The target is an Xre family antitoxin and transcriptional repressor from Shewanella: MVSSNVATDSIETKGRGGRKKISVNRKPLTLKDREDLVFAATLDLFSGKKTQGQVLKWLRVELLSLSQDQYAKMVGVSRKALSDIESDKGKNGVELINRVFSGVGFRIALMPKDCVVLKMAVEAI

The starting binder is a nanobody of 118 residues: QVQLQESGGGLVQPGGSLRLSCAASGSIPIIVEMGWYRQVPGKERELVATIYINGAIYFADSARGRFTISRGNAKNTVYLQMNNLKPEDTAVYYCWSFGLYGGIVETWGQGTQVTVSS

Here is the predicted structure of the unmutated complex.
């Protein structure tokens, strides 16, 4: 039975307005860690291992450590719109998807379907 | 591009206090995390403290209990309050940030000298 919550009783500090934490001792991600996360997300999208919504949620949590409320506020959408996109629900226009994904560094763009043309373009830039 | 400008360094006696400030300016990215590293000549930069956009804070062992970190109202300023300073805290202190500006961006300030005279 979990009737007692020791963390609630003894650990809470003065000024528990939610944002007055004394410290949380968790090391920040390195630049390489962050680059690796975005690269892994890109591979998951290319391979189909994750949907757009799954990638968005994963990066919001793992790269940015933001709640849905925080992320939605940051990119200027409602929390419900964000939740629907992360759950792969609804019909979302390109403008909304671009706005939401801009917070994790992605956008929708036209890509050549021809693999040779795509490789040439990537190598030229 | 984000530019970081530190202030508040200087000379202080052991046991004294200093407050470092860092302001971000330039093209406005989403700044996810800000903080402070320090470097003694001949050594690698070491992390001192960071604060995340959601309020989560990290302190290196050498700083825990003596330093505090906070972000300003605009979220583009970070402060490091350093108390009970010791000679081993002498170093160049660098403001650091992680943000998203067309990609993953790590930015460093020019550094501010902190000297604790012994």
């Amino acid at each position: 039975m979990v009737s007692s919550n020791v963390a609630t009783d003894s650990i809470e500090t003065k000024g528990r307005g939610g944002r007055k934490k004394i410290s949380v001792n968790r090391k920040p991600l390195t630049l390489k860690d962050r680059e690796d996360l975005v690269f892994a997300a890109t591979l998951d999208l290319f391979s189909g291992k994750k949907t757009q919504g799954q990638v968005l949620k994963w990066l919001r949590v793992e790269l940015l450590s933001l709640s849905q409320d925080q992320y939605a506020k940051m990119v200027g959408v409602s929390r419900k719109a964000l939740s629907d996109i992360e759950s792969d629900k609804g019909k979302n226009g390109v403008e909304l998807i671009n706005r939401v994904f801009s917070g994790v560094g992605f956008r929708i763009a036209l890509m050549p379907k021809d693999c040779v043309v795509l490789k040439m373009a990537v190598e030229a830039i | 591009q984000v530019q970081l400008q530190e202030s508040g360094g200087g000379l202080v006696q052991p046991g004294g206090s200093l407050r470092l400030s860092c302001a971000a300016s330039g093209s406005i990215p989403i700044i996810v995390e800000m903080g402070w590293y320090r470097q003694v000549p001949g050594k690698e930069r070491e992390l001192v403290a960071t604060i995340y956009i959601n309020g989560a804070i990290y302190f290196a062992d050498s700083a825990r209990g003596r330093f505090t970190i906070s972000r300003g109202n605009a979220k583009n300023t970070v402060y490091l309050q350093m108390n009970n300073l010791k000679p081993e805290d002498t170093a160049v202190y660098y403001c650091w940030s992680f943000g998203l500006y067309g990609g993953i961006v790590e930015t460093w300030g020019q550094g501010t000298q902190v000297t604790v005279s012994s």

The site combines an exposed loop, target Asn25 to Pro28, with a helix carrying target Leu31, Arg34, Glu35 and Val38, and a stretch from target Leu63 to Met74. Much of it is nonpolar, with Arg34 placing a positive charge among the hydrophobic side chains. The nanobody reaches it with all three binding loops, CDR1 to CDR3, and part of its framework. Residues are numbered sequentially along each chain, not by an antibody scheme.

All structures and binding effects here are computed predictions, not experimental findings. Each trial is built on, and compared with, the best design so far, called the template.

## Trial 1: Position 52

What does lysine in place of Tyr52 do in CDR2?

Result: It is predicted to strengthen binding, and Lys52 joins the template. The tyrosine rests against target Leu64 and hydrogen bonds to the backbone of target Leu63 and Leu64, whereas lysine only grazes target Ser65. These reduced contacts do not explain the gain.

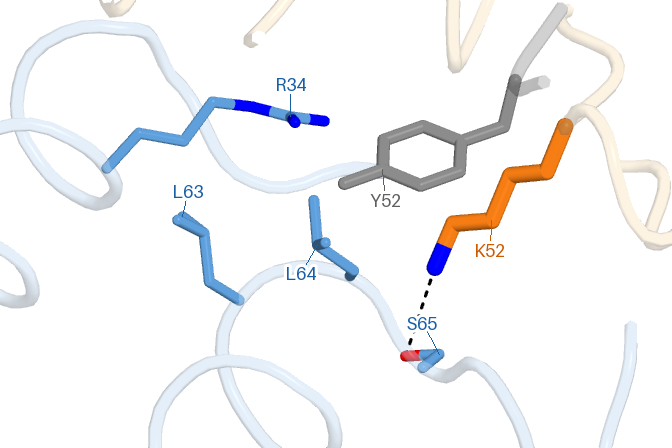
Lysine (orange) in place of Tyr52 (gray), with target Arg34, Leu63, Leu64 and Ser65 in blue. Dashes in these pictures mark polar contacts in a single prediction; some don't hold up in repeat predictions, and the text doesn't count them.

## Trial 2: Position 98

How does CDR3 respond to aspartate in place of Phe98?

Result: Computed binding goes down sharply, so Phe98 stays. Its ring lies against target Arg34, while the variant has no reliable placement. Aspartate might seem a natural partner for arginine, but a broad nonpolar face apparently matters more here than an opposite charge.

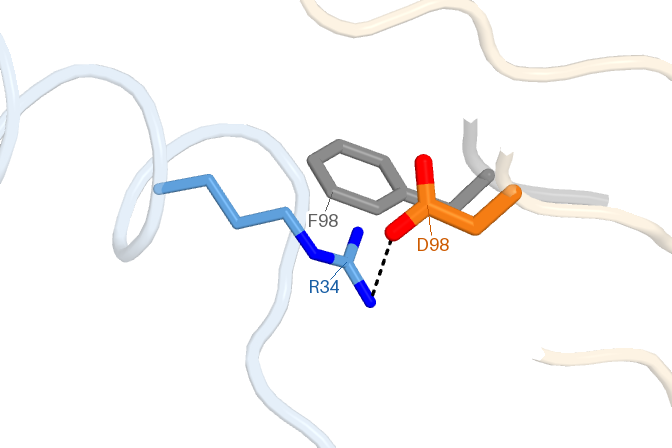
Aspartate in place of Phe98, with target Arg34.

## Trial 3: Positions 100 and 104

What about valine in place of Leu100 and proline in place of Ile104, both in CDR3?

Result: The pair is expected to enhance affinity, and both are kept. The binder shifts, and its residue 100 moves from target Leu64 to target Gly103 and Val104. Proline retains isoleucine's contacts with target Arg34 and Val38 and adds Glu35. A compact, stiffer loop may fit better, though neither substitution can be credited alone.

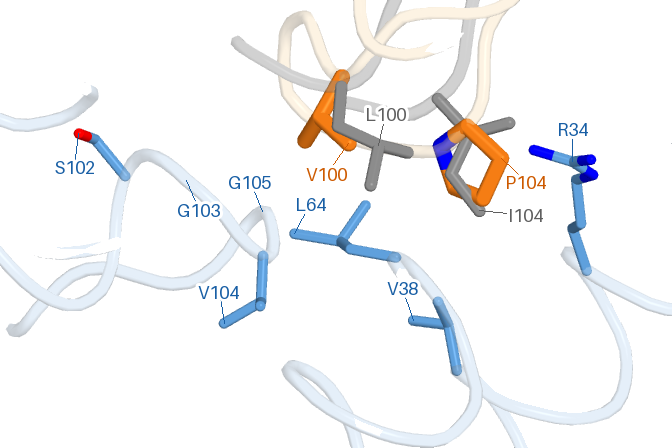
Valine and proline in place of Leu100 and Ile104, with target Arg34, Val38, Leu64, Gly103 and Val104.

## Trial 4: Position 57

Does threonine in place of Ile57 make a difference in CDR2?

Result: It is predicted to be neutral, and Ile57 remains. Isoleucine just brushes target Asn25, and threonine skims target Val24 to Arg26. Neither engages firmly, which probably explains the indifference to polarity.

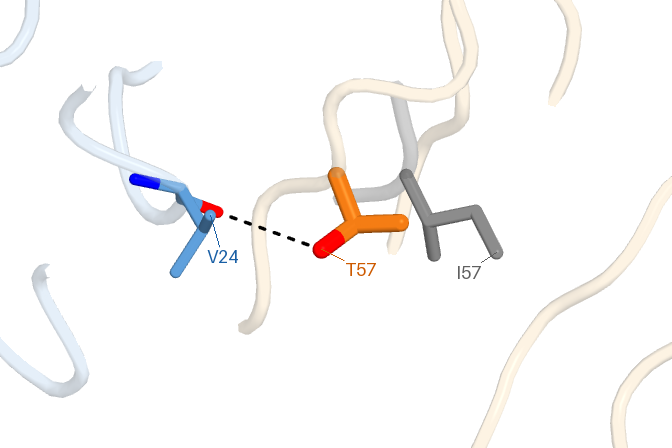
Threonine in place of Ile57, with target Val24.

## Trial 5: Positions 30 and 33

What happens in CDR1 with proline in place of both Ile30 and Glu33?

Result: This is predicted to destabilize the complex greatly, and the template stands. Binder Ile30 normally leans on target Met74, and binder Glu33 forms a salt bridge with target Arg34. The variant finds no convincing bound position. Losing the charge, losing the packing or constraining the backbone could each be responsible.

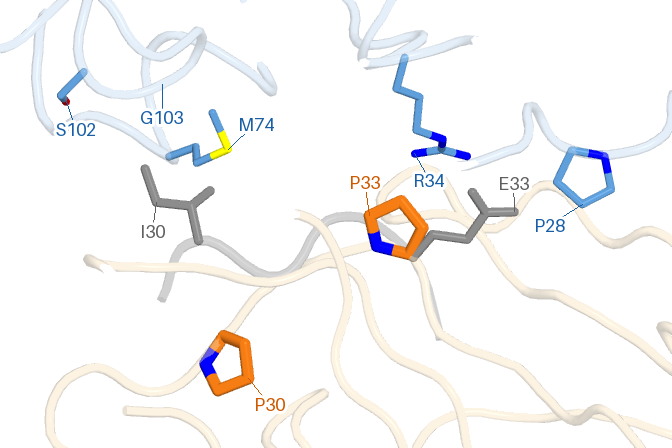
Prolines in place of Ile30 and Glu33, overlaid on the template's pose, with target Pro28, Arg34 and Met74.

## Trial 6: Positions 50, 57 and 104

How does the binder fare with asparagine in place of Thr50, leucine in place of Ile57 and phenylalanine in place of Pro104?

Result: The set is expected to reduce affinity and is dropped. In CDR2, residue 50 still meets target Pro28 and residue 57 stays peripheral. Phenylalanine keeps target Val38 but trades target Arg34 and Glu35 for Leu63 and Val104. The binder moves, and its Phe98 loses target Leu63, suggesting that the new ring competes for that surface.

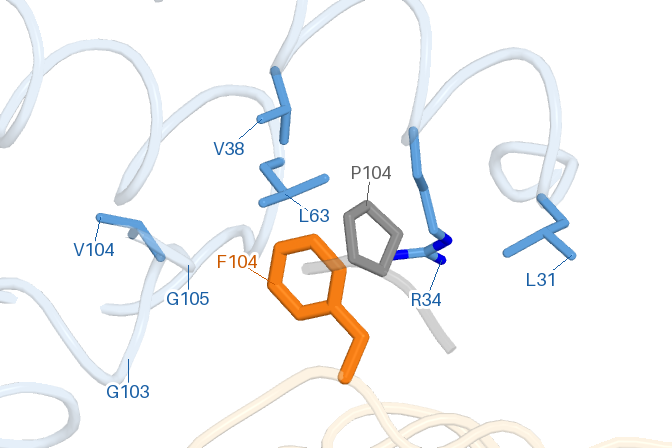
Phenylalanine in place of Pro104, with target Arg34, Val38, Leu63 and Val104.

## Trial 7: Positions 100 and 104

What if phenylalanine in place of Pro104 comes with alanine in place of Val100?

Result: Computed binding goes down, and neither is adopted. Alanine hardly reaches target Leu64 and Gly103, giving up valine's packing. Phenylalanine again leaves target Arg34 and Glu35, the pose changes, and binder Phe98 parts from target Leu63. The repeated pattern casts suspicion on the ring without isolating it.

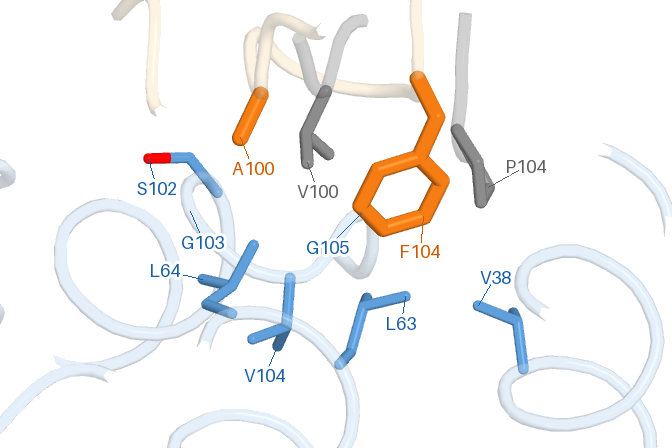
Alanine and phenylalanine in place of Val100 and Pro104, with target Val38, Leu63, Leu64 and Ser102 to Gly105.

## Trial 8: Positions 100 and 103

What follows from tryptophan in place of Val100 and asparagine in place of the binder's Gly103?

Result: They are predicted to weaken binding, so the template is unchanged. Tryptophan spreads over target Val38, Leu63 and Leu64 and hydrogen bonds to the backbone of target Gly103. The asparagine loses glycine's faint contact with target Gly105.

As the binder shifts, its Glu33 gains target Pro28 and its Pro104 swaps target Arg34 for Leu31. Binder Asn54 loses its hydrogen bond to target Ser65, and binder Phe98 loses target Leu63. The rearrangement seems to cost more than the new contacts repay.

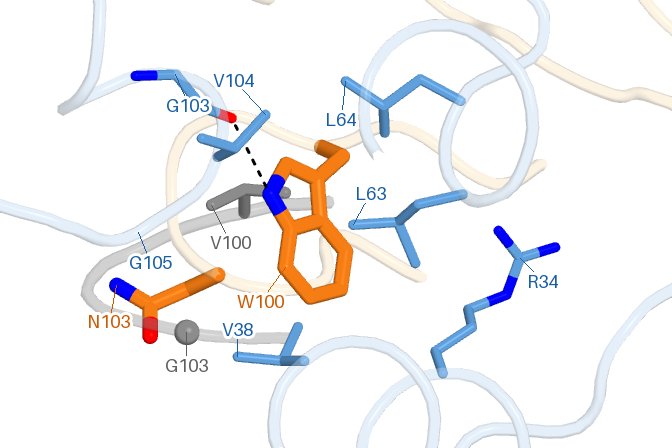
Tryptophan and asparagine in place of binder Val100 and Gly103, with target Val38, Leu63, Leu64 and Gly103.

## Trial 9: Positions 59 and 100

What is the effect of tryptophan in place of Phe59 with aspartate in place of Val100?

Result: The pair is predicted to be strongly deleterious and is discarded. In the template, the backbone of binder Phe59 hydrogen bonds to target Asn25, and binder Val100 sits against target Gly103 and Val104. The variant cannot be placed with confidence. Burying a charge on that nonpolar patch is a plausible cause, though the tryptophan may contribute.

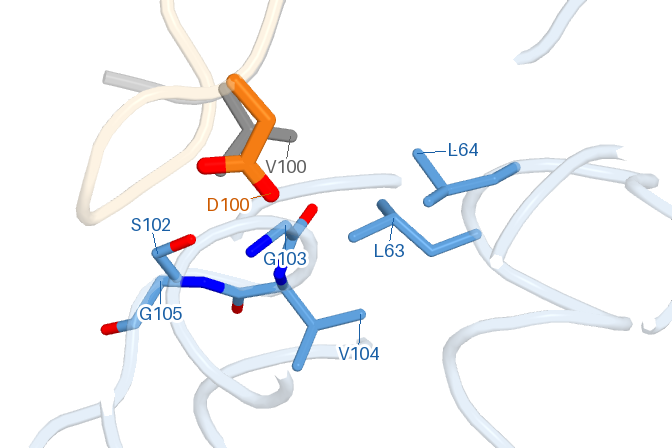
Aspartate in place of Val100, overlaid on the template's pose, with target Leu63, Leu64, Gly103 and Val104.

## Trial 10: Position 54

How does serine in place of Asn54 work out in CDR2?

Result: Computed binding stays about level, and the template keeps Asn54. The shorter serine gives up a hydrogen bond to the backbone of target Ser65 and only skirts target Ser65, Leu66 and Gln70. That bond seems to be worth little, perhaps because water can replace it.

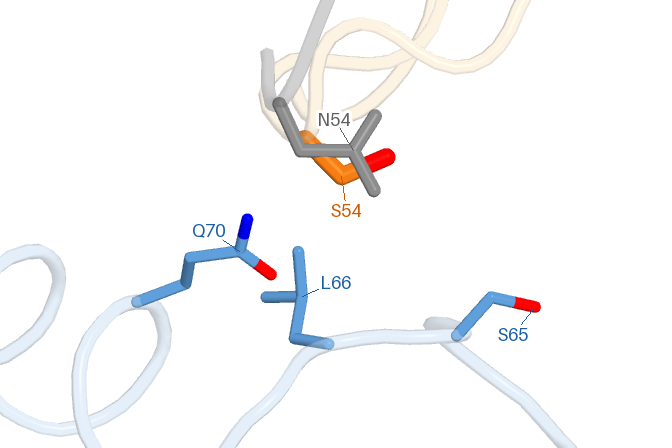
Serine in place of Asn54, with target Ser65, Leu66 and Gln70.

## Trial 11: Positions 33 and 104

What comes of alanine in place of Glu33 and isoleucine in place of Pro104?

Result: They are expected to reduce affinity greatly, and neither is kept. No dependable pose emerges. Alanine cannot form the salt bridge to target Arg34, and proline's fit against target Arg34, Glu35 and Val38 is also altered. Because earlier templates accommodate isoleucine at 104, the missing charge is the likelier cause.

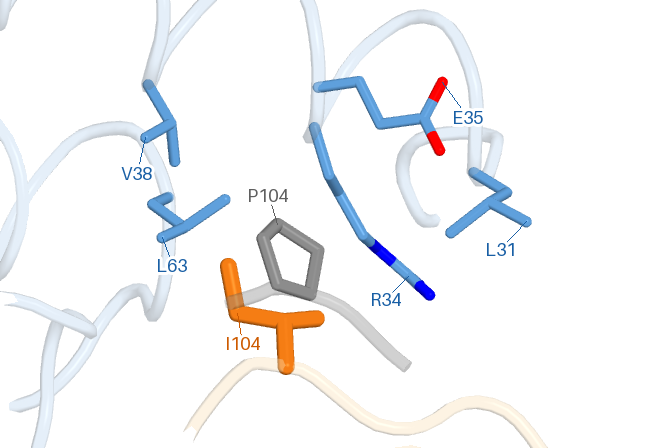
Isoleucine in place of Pro104, with target Leu31, Arg34, Glu35 and Val38.

## Trial 12: Position 100

What does tryptophan in place of Val100 do alone?

Result: It is predicted to weaken binding severely, so Val100 stays. Tryptophan covers target Val38, Leu63, Leu64, Val104 and Gly105 and hydrogen bonds to the backbone of target Gly103. Binder Glu33 and Pro104 gain target Pro28 and Leu31, respectively. However, Pro104 comes off target Arg34 and Val38, and binder Phe98 off target Leu63. The large ring appears to win its contacts by displacing its neighbors.

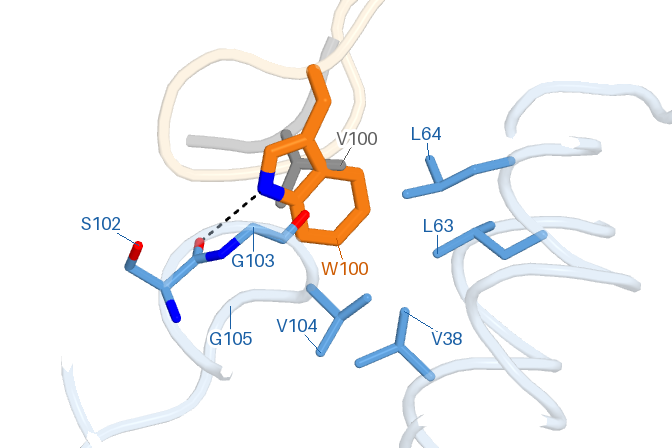
Tryptophan in place of Val100, with target Val38, Leu63, Leu64 and Ser102 to Gly105.

## Trial 13: Positions 50, 54 and 105

What about alanine in place of Thr50, with glutamine in place of both Asn54 and Val105?

Result: The combination is predicted to be neutral and is not carried forward. Alanine loosens the contact with target Pro28, which binder Glu33 picks up. Binder Gln54 keeps the hydrogen bond to target Ser65 and reaches target Gln70, while residue 105 still only grazes target Leu31. Binder Lys52 comes near the like charge of target Arg34. Small gains and losses may cancel.

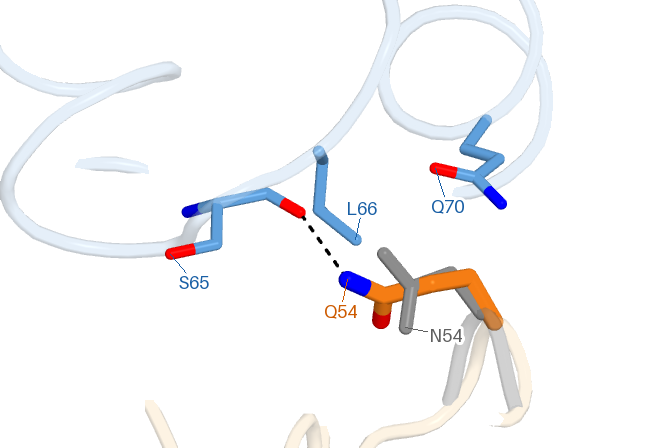
Glutamine in place of Asn54, the template overlaid on the new pose, with target Ser65, Leu66 and Gln70.

## Trial 14: Positions 58 and 98

How does the design respond to methionine in place of Tyr58 and leucine in place of Phe98?

Result: Computed binding goes down steeply, and both aromatic residues stay. Binder Tyr58 lies along target Asn25 to Pro28, and binder Phe98 contacts target Arg34, Leu63 and Leu64. Without them, the binder's position is uncertain. Both replacements are hydrophobic, so a flat ring probably matters at one or both positions.

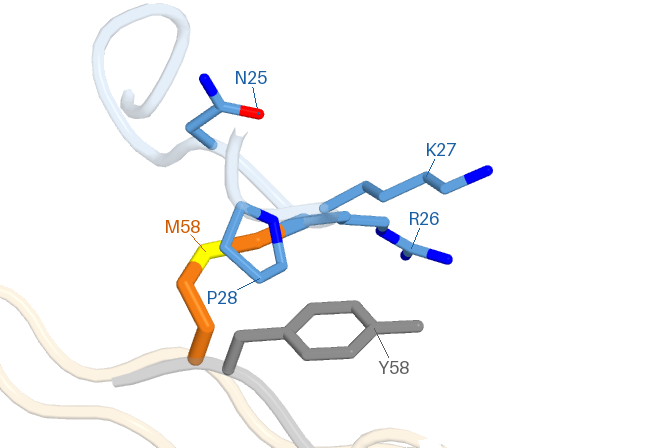
Methionine in place of Tyr58, with target Asn25, Arg26, Lys27 and Pro28.

## Trial 15: Positions 32, 54 and 105

What happens with asparagine in place of Val32, serine in place of Asn54 and arginine in place of Val105?

Result: Together they are predicted to stabilize the complex, and all three enter the template. Residue 32 still rests on target Leu64, residue 105 still brushes target Leu31, and serine drops the hydrogen bond to target Ser65. The pose shifts, costing binder Ile53 its packing with target Leu66, binder Phe59 its bond to target Asn25, and binder Phe98 its contact with target Leu63. The contacts leave this improvement unexplained.

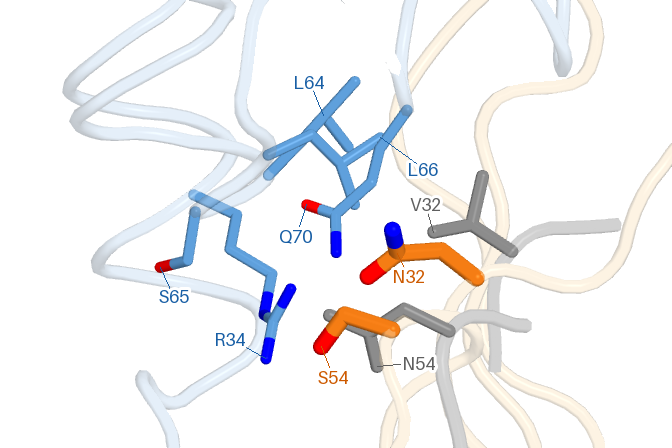
Asparagine and serine in place of Val32 and Asn54, with target Arg34, Leu64, Ser65, Leu66 and Gln70.

## Trial 16: Positions 30 and 53

Where do serine in place of Ile30 and leucine in place of Ile53 lead?

Result: Computed binding goes up, and both are retained. Serine lets go of target Met74, while leucine settles against target Leu66, which isoleucine scarcely reaches. The binder moves, and its Asn32 gains a hydrogen bond to the backbone of target Leu64. Leucine's different branching may suit this surface, or the smaller serine may let CDR1 adjust.

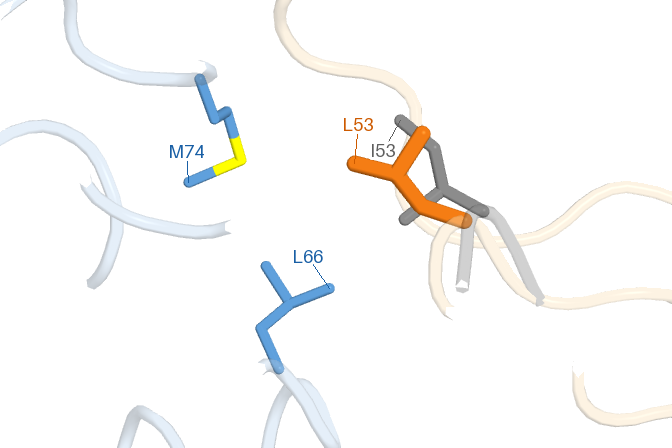
Leucine in place of Ile53, with target Leu66 and Met74.

## Trial 17: Positions 57 and 101

What do threonine in place of Ile57 and glutamate in place of Tyr101 do together?

Result: They are predicted to be highly deleterious, and the template stands. Residue 57 stays at the fringe near target Asn25, and neither side chain at 101 makes lasting contact with the target, so the interface offers no explanation. Threonine's neutrality in trial 4 points toward the glutamate, which might alter the shape or electrostatics of CDR3.

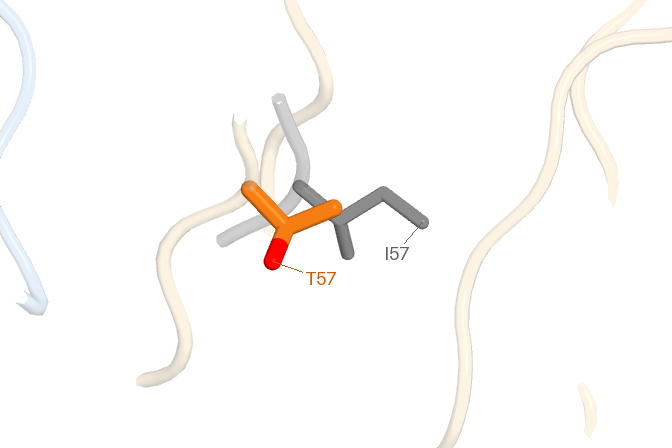
Threonine in place of Ile57, with no target residue near enough to show.

## Trial 18: Positions 56 and 57

What if threonine in place of Ile57 is paired with glycine in place of Ala56?

Result: Predicted affinity is essentially unchanged, and neither is adopted. Residue 56 has no stable target contact in either form, and residue 57 merely skims target Asn25. This supports the inference that glutamate at 101 drives the previous loss.

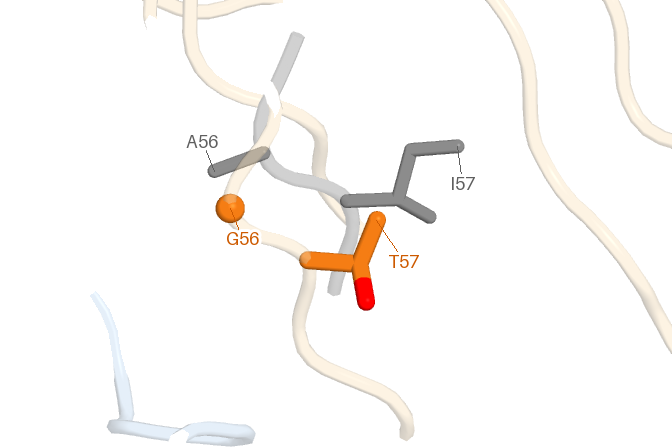
Glycine and threonine in place of Ala56 and Ile57, with no target residue near enough to show.

## The final design

The best design comes from trial 16: QVQLQESGGGLVQPGGSLRLSCAASGSIPSINEMGWYRQVPGKERELVATIKLSGAIYFADSARGRFTISRGNAKNTVYLQMNNLKPEDTAVYYCWSFGVYGGPRETWGQGTQVTVSS

It carries Ser30, Asn32, Lys52, Leu53, Ser54, Val100, Pro104 and Arg105. Its predicted binding is far better than the starting nanobody's, and its interface is modelled with confidence.

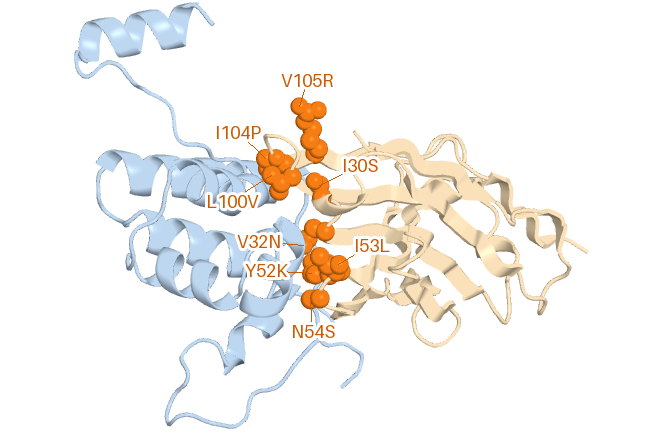
The final complex, with the target pale blue, the binder pale orange and the substituted side chains as orange spheres.

## What this target wants

Around target Arg34, the predictions favor a salt bridge from binder Glu33, an aromatic face from binder Phe98 and compact packing from binder Pro104. Nearby, they favor a modest hydrophobic side chain, binder Val100, against target Gly103 and Val104. On the flanks, the ring of binder Tyr58 covers target Asn25 to Pro28, binder Leu53 meets target Leu66, and binder Asn32 hydrogen bonds to the backbone of target Leu64. Most of these preferences are inferred from combined substitutions.

Lysine is favored over tyrosine at binder position 52, despite ending up near target Arg34, and positions 54, 56 and 57 appear tolerant. The predictions argue against aspartate at 98 and tryptophan at 100. Less directly, they disfavor acidic residues at 100 or 101, phenylalanine at 104, and removing Glu33 or Tyr58. Extra bulk in CDR3 is not expected to help when it pushes neighboring side chains off the target.